# Designing a minibinder against an Agrobacterium DUF2513 protein

Our target was a DUF2513 domain-containing protein from Agrobacterium, or possibly one domain of it. The site consisted of strands and neighboring loops, with a mix of hydrophobic, polar and charged side chains.

The target sequence: MRRDMDLIRALLLRFEKLHQTIGTILFELDDKDLQFEDYDPLVVAAHIRLMAEGRLIDAKVTGQGATMLNGITWAGHDFLDSVRDDRIWAKTKEGLHEAGGFTLDLAKALAKGLLKKQLENLTGVSIDI

The starting helical minibinder: MSFEQLLEKARMLYEVGDIYMDTLEVLERLIEKYGEIFGKELREIVKNFKRYFRRLFDEIKNQ

A model of the two together, with the target as the first chain:
Amino acid sequence: MRRDMDLIRALLLRFEKLHQTIGTILFELDDKDLQFEDYDPLVVAAHIRLMAEGRLIDAKVTGQGATMLNGITWAGHDFLDSVRDDRIWAKTKEGLHEAGGFTLDLAKALAKGLLKKQLENLTGVSIDI
Amino acid sequence: MSFEQLLEKARMLYEVGDIYMDTLEVLERLIEKYGEIFGKELREIVKNFKRYFRRLFDEIKNQ
């Protein structure tokens, strides 16, 4: 199963909204809060596990998809903030396709570069972000 | 609530959550192995376990 970066971004946005305070959240496989259009619940659970392995989130997932979410990591927040804007995300995906692959570091670097360019075009000032 | 009290609550929820997840993993394996013979009984045990633990978890969360 290939990583679906649209789903990973959507999961980070959903977890940010749900995880308002310090603490643990428990989800069932088919929990309403983990439902995403056009995604099988097992695919969603598999991506949560991959995100935890990749240190974007602090979470655990059982073999049947029960999920314990402890939070989004600093790296997860940093990535999400880089790709939060829909237009930046679309262009980031185009750049990743041209590069022939995906890593989170590459996606973040491309997104920050696109944001910097956009800010420089709007302000006329060189910006280091 | 003090920051120390908030941290203690978060730690309690994490520990309870860990026990829940570990136990659920074992129960899921039992269903996979014995589900043909005892599947209804095992699924009922899991259902009741989830209900009990969810209530306990919520009680800690709402302290």

All structures and binding changes were computed, and none was measured in the lab. At each step, a script made substitutions in the best design so far, which we'll call the working design.

## 1. L6→A + L13→V + R54→Y

At the outset, binder L6 rested on target I22, L13 grazed target T24, and R54 lay against target L26, hydrogen-bonding to its backbone. Versus the working design, the variant was predicted to bind about equally well, and it was set aside.

A6 lost its contact, while V13 settled on target T24, and Y54 met target L26 and hydrogen-bonded to target E28. Gains and losses may have canceled.

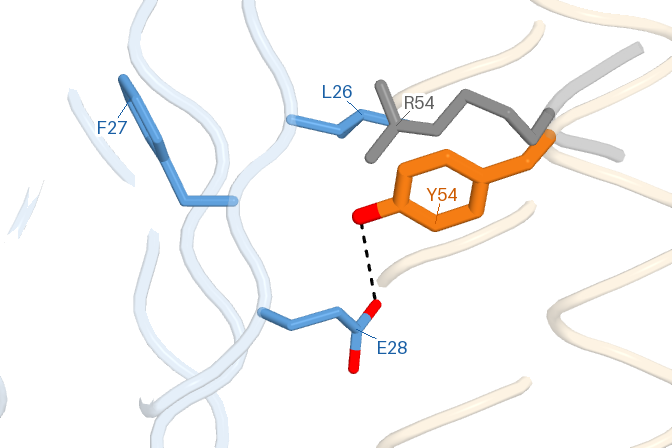
R54→Y beside target L26, F27 and E28, with the old side chain gray, the new orange and target residues blue. The close-ups each come from a single predicted structure, whose polar contacts are dashed; the text goes by what most predictions agree on, which may be fewer bonds.

## 2. D18→N + M21→I + V46→Y

Binder D18 formed a salt bridge with target K60, M21 lay across target K60, V61, T62, T67 and M68, and V46 had no lasting contact. Relative to the working design, predicted binding improved greatly, and all three substitutions were carried forward.

N18 hydrogen-bonded to target K60 and touched target M68, while binder D22 took over the salt bridge. I21 traded target V61 for A66, and Y46 brushed target Q64. The stiffer, branched isoleucine may have suited the strand surface, but we can't credit any one substitution.

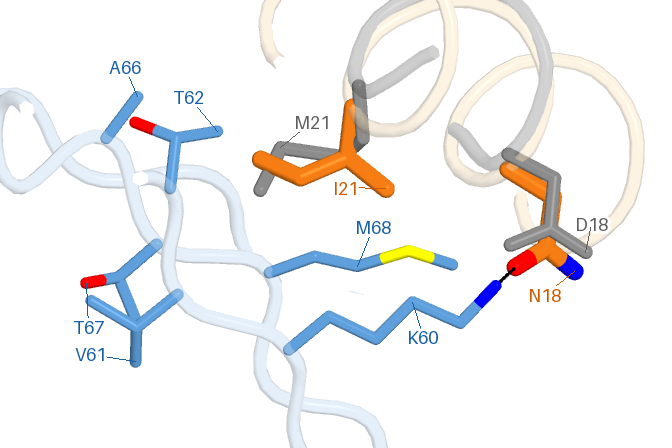
M21→I and D18→N with target K60, T62, A66 and M68.

## 3. L6→S + G17→V + F57→Q

Binder L6 touched target I22, G17 skimmed target L26 and M68, and F57 covered target T24 and L26. Here the substitutions sharply lowered predicted binding.

The variant could not be placed reliably. Lost hydrophobic contact or crowding at position 17 might have been responsible.

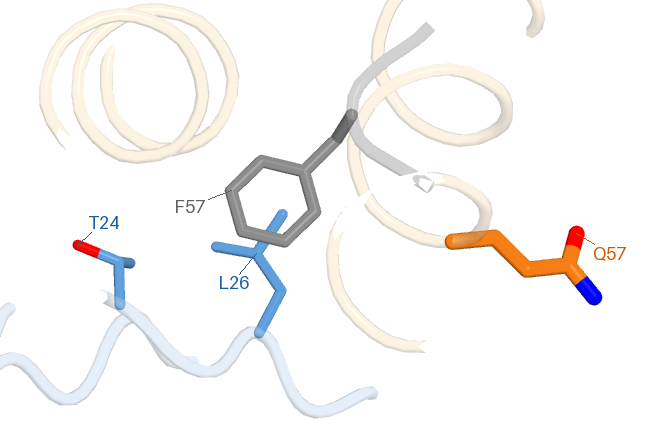
F57→Q laid onto the earlier pose, beside target T24 and L26.

## 4. E28→H

The binder's E28 hydrogen-bonded to target T62 and the backbone of G63 and Q64. On this target, E28→H was a large predicted impairment.

Histidine kept only target Q64 as a partner. Glutamate's flexible reach and two accepting oxygens probably served this loop in a way the ring could not.

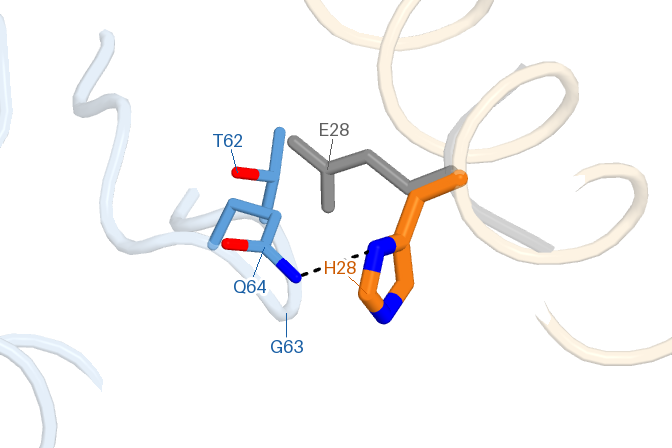
Binder E28→H with target T62, G63 and Q64.

## 5. A10→Q

Binder A10 sat against target I22. Against the target, A10→Q made for a better predicted binder, and it joined the working design.

Glutamine touched the same residue. Its longer side chain may have covered more of that isoleucine, but the contacts alone didn't explain the gain.

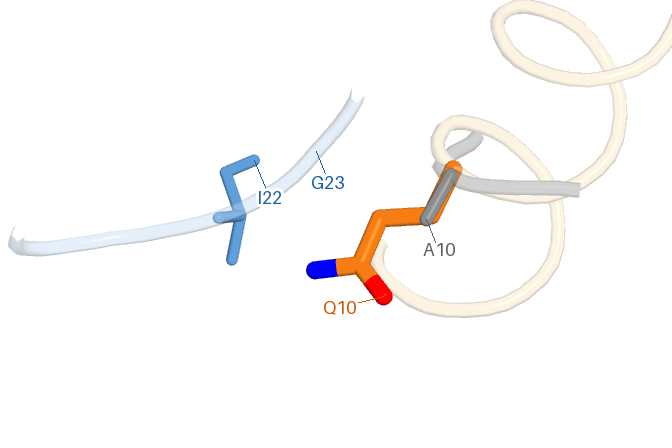
A10→Q with target I22 and G23.

## 6. R54→L

Binder R54 touched target L26, hydrogen-bonded to its backbone and formed a salt bridge with target E28. Versus the working design, R54→L bound about equally well in the prediction, so arginine stayed.

Leucine retained only the packing against target L26, suggesting that the polar interactions added little net benefit.

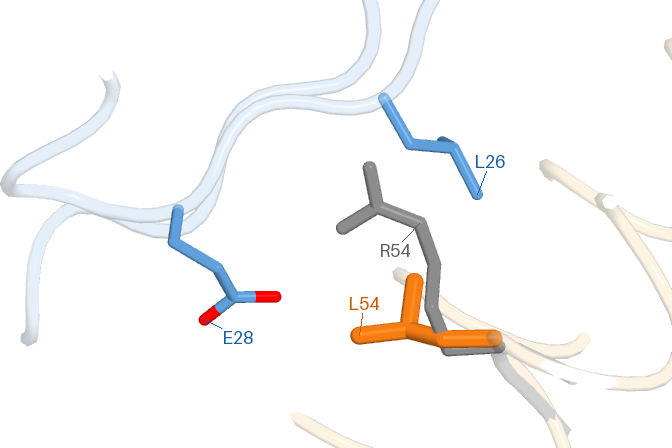
R54→L with target L26 and E28.

## 7. D22→W

Binder D22 paired with the positive charge of target K60. With D22→W, modelled binding deteriorated relative to the working design.

Tryptophan found no stable partner, and binder E25 lost its hydrogen bond to the backbone of target G63. Either the missing charge or the added bulk could have mattered, and this step couldn't separate them.

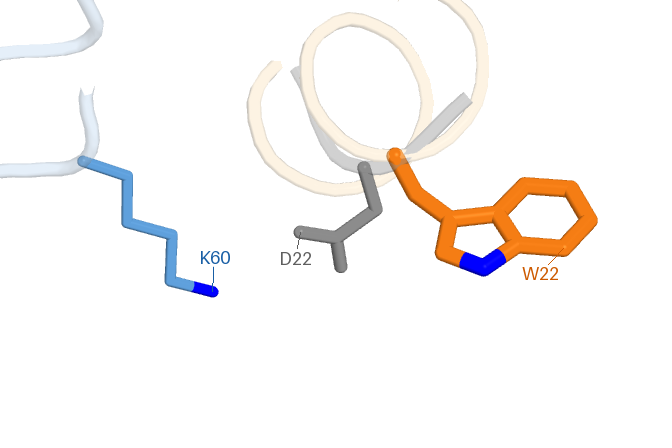
D22→W with target K60.

## 8. L24→G

Binder L24 made only light contact with target T62 and A66. Here L24→G greatly lowered computed binding.

Glycine still grazed target T62, and binder K50 stopped packing against target E28. Those small changes hardly explained the drop. Perhaps, in this sequence context, leucine helped support the binder's shape.

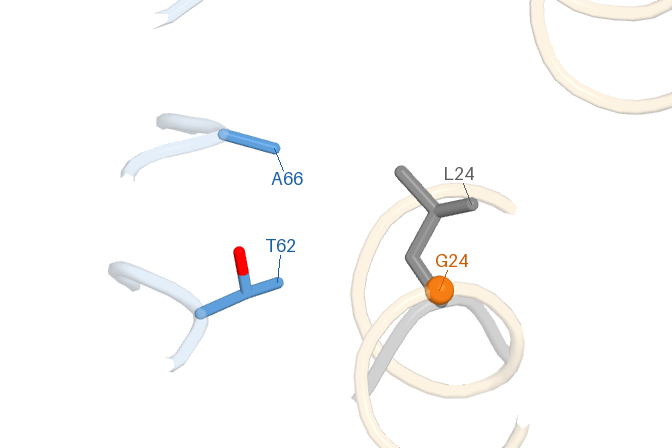
L24→G with target T62 and A66.

## 9. L13→K

Binder L13 just reached target T24. On the target, L13→K was a predicted impairment.

Lysine brushed target I22, G23 and T24, and binder K50 again lost its packing against target E28. A charge with no partner may have been unwelcome beside this uncharged loop.

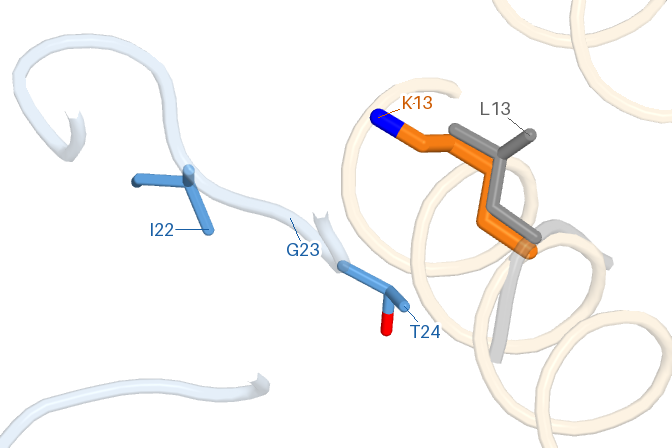
L13→K with target I22, G23 and T24.

## 10. Y46→W + F57→Y + K61→Y

Binder Y46 brushed target Q64, F57 covered target T24 and L26, and K61 skimmed target T24 and I25. The combination made for a far worse predicted binder.

Y57 kept its predecessor's partners and added a hydrogen bond to the backbone of target T24. However, W46 lost contact, Y61 only grazed target T21 and I22, and binder K50 lost its packing against target E28. An extra hydrogen bond evidently guaranteed nothing, though the culprit remained unclear.

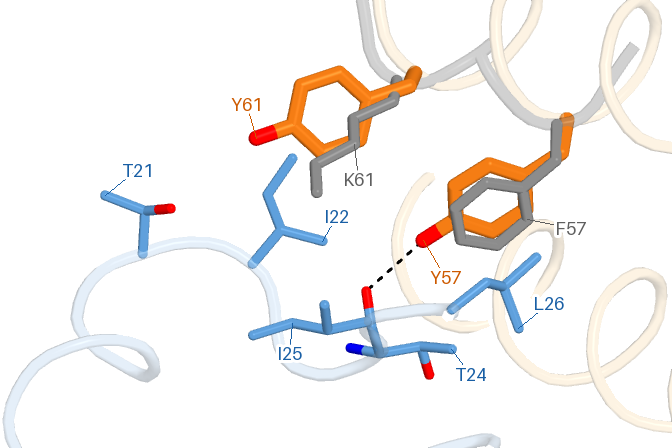
F57→Y and K61→Y with target T21, I22, T24, I25 and L26.

## 11. D22→N

Binder D22 still held its salt bridge to target K60. Versus the working design, D22→N was expected to bind about equally well, and it wasn't kept.

Asparagine scarcely reached that lysine. So the bridge looked dispensable, and tryptophan's earlier penalty more likely came from its bulk or hydrophobicity.

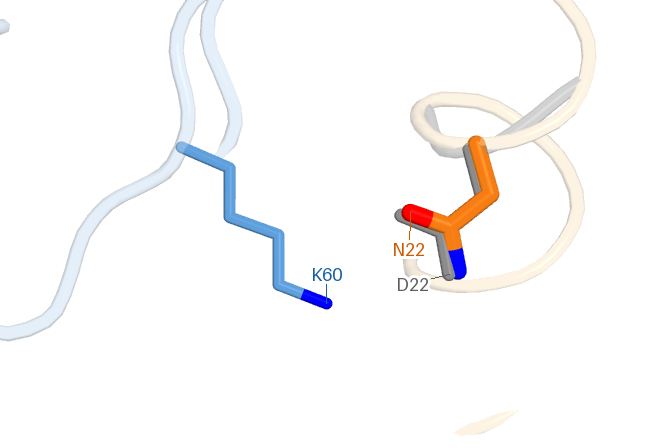
D22→N with target K60.

## 12. E25→H + E28→Q + F57→Q

Binder E25 and E28 together held target T62 through Q64, while F57 lay on target T24 and L26. Relative to the working design, predicted binding deteriorated severely.

No dependable arrangement emerged. Disturbing both patches together may have left too little to anchor the binder.

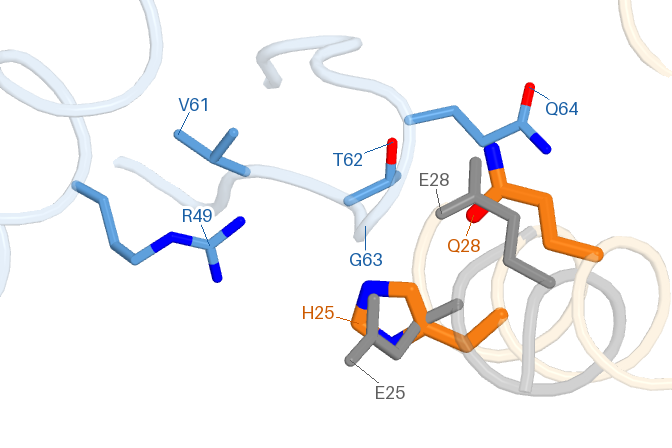
Binder E28→Q and E25→H with target R49, T62, G63 and Q64.

## 13. Q10→Y + E25→K + K50→E

Binder Q10 touched target I22, E25 engaged target T62 and G63, and K50 formed a salt bridge with target E28. Here the substitutions steeply lowered modelled binding.

The binder's placement became uncertain. E50 might have repelled target E28, but with two charge reversals and a new ring, we can't assign blame.

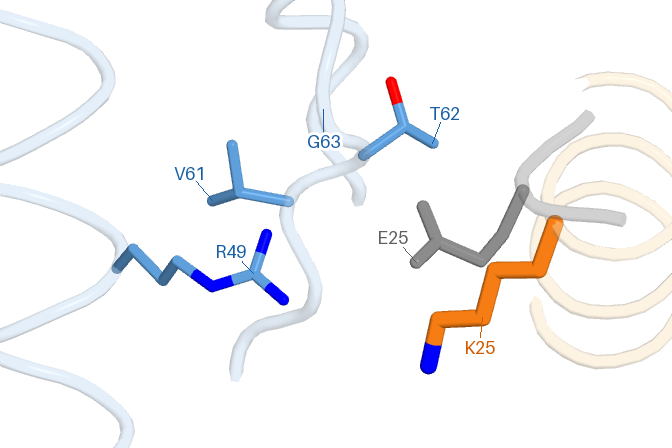
E25→K laid onto the earlier pose, beside target R49, V61, T62 and G63.

## 14. V16→L + L24→G + R54→L

Binder V16 had no regular target partner, L24 grazed target T62 and A66, and R54 engaged target L26 and E28. On the target, this trio was a predicted improvement, and it became the working design.

L16 still lacked a partner, G24 grazed target T62, and L54 rested on target L26 and E28. Binder Y20 exchanged its hydrogen bond to target E28 for one to the backbone of target F27, and nestled against F27 and A66. Binder I21 let go of target A66, and binder D22 lost its salt bridge.

Recall that L24→G alone had been very costly and R54→L about neutral. Glycine may have made room for Y20 in a way that paid off only alongside the other substitutions, but V16→L was never tested alone.

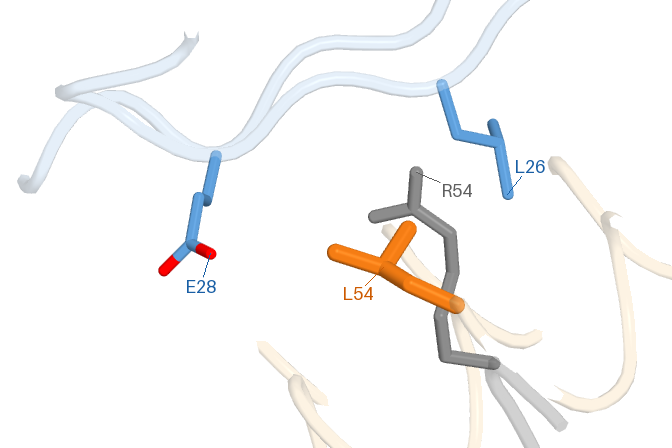
R54→L with target L26 and E28.

## 15. K50→Q

By now, binder K50 only brushed target E28. Against the target, K50→Q made for an essentially unchanged binder in the prediction, so lysine stayed.

Glutamine lay against target E28 and L29, and binder Y46 also reached L29. These additional contacts apparently contributed little.

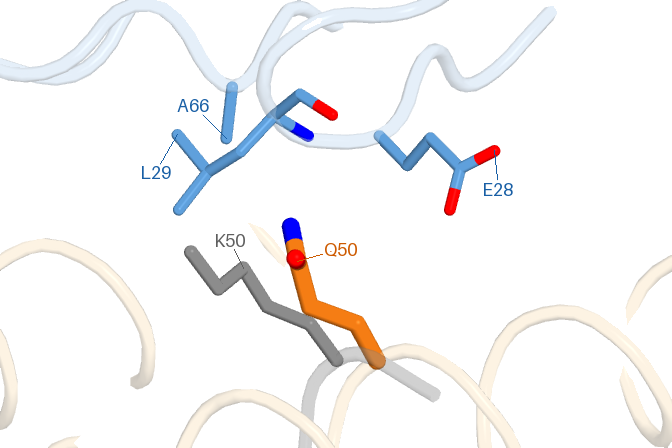
K50→Q with target E28, L29 and A66.

## 16. L13→R + Y14→W + E28→D

Binder L13 skimmed target T24, Y14 rested on target M68 and N70, and E28 hydrogen-bonded to target T62, G63 and Q64. Versus the working design, the variant was predicted to bind far worse.

It had no trustworthy placement. Aspartate may have been too short for the loop, and arginine may have repeated lysine's trouble at position 13, though neither was isolated.

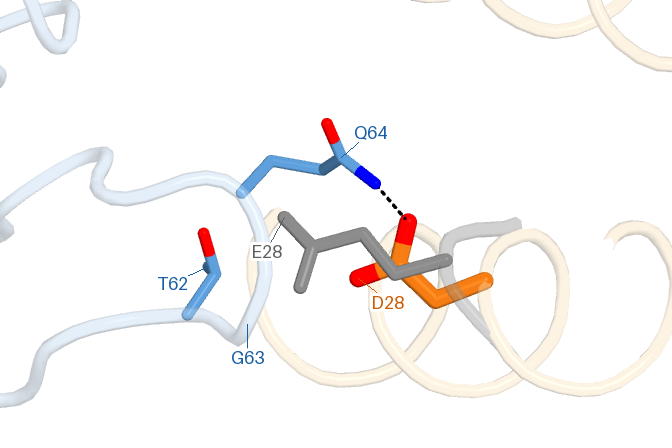
Binder E28→D with target T62, G63 and Q64.

## 17. E28→S + I31→P + F57→A

Binder E28 held target T62 through Q64, I31 grazed target Q64, and F57 covered target T24 and L26. Relative to the working design, computed binding deteriorated sharply.

The complex was too uncertain to interpret. Serine and alanine probably lacked the necessary reach, and proline could have disrupted the helix.

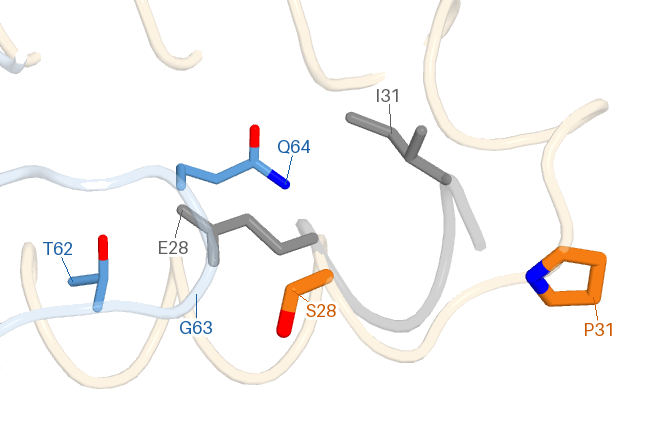
Binder E28→S and I31→P with target T62, G63 and Q64.

## 18. E25→S + E28→Y + F57→G

Binder E25 leaned on target T62, E28 bonded to target T62 through Q64, and F57 sat on target T24 and L26. Here the combination greatly lowered expected binding.

Again, no convincing placement appeared. Removing both the carboxylate at the loop and the ring over target L26 was a plausible cause.

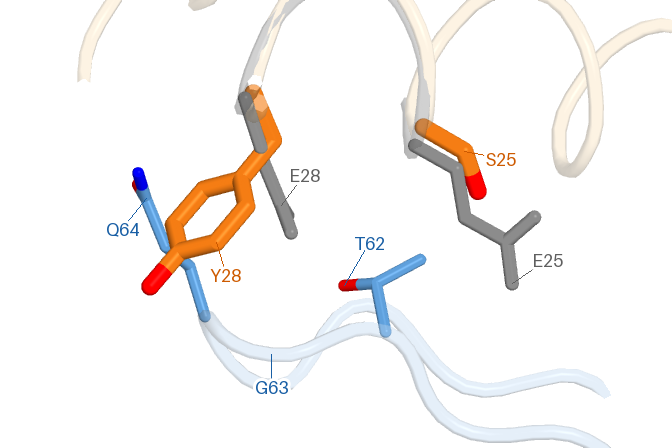
Binder E28→Y and E25→S laid onto the earlier pose, beside target T62, G63 and Q64.

## What the predictions favored

The overall best design came from step 14: MSFEQLLEKQRMLYELGNIYIDTGEVLERLIEKYGEIFGKELREIYKNFKRYFLRLFDEIKNQ

It carried A10→Q + V16→L + D18→N + M21→I + L24→G + V46→Y + R54→L. Its interface was confidently modelled, and it was predicted to bind far better than the start.

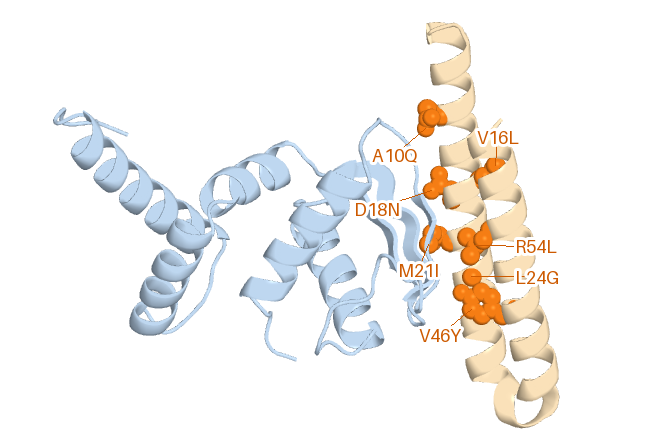
The final complex, with the target pale blue, the binder pale orange and side chains that differ from the start as orange spheres.

So what did this target want? The predictions most clearly favored glutamate at binder position 28, hydrogen-bonding to target T62 and the backbone of G63 and Q64. Along target K60, M68 and N70, they favored a binder face with aromatic Y14, polar N18 and hydrophobic I21. Around target L26, they favored a hydrophobic cluster of binder Y20, F53, L54 and F57, with Y20 and K61 also bonding to the target backbone. Glutamine outdid alanine at binder position 10, while the charges at 22, 50 and 54 each proved replaceable.

The predictions argued against tryptophan at binder position 22, lysine at 13, and glycine at 24 without its accompanying substitutions. Above all, they disfavored every variant that replaced binder E28 or F57, although F57 was only ever changed alongside other residues.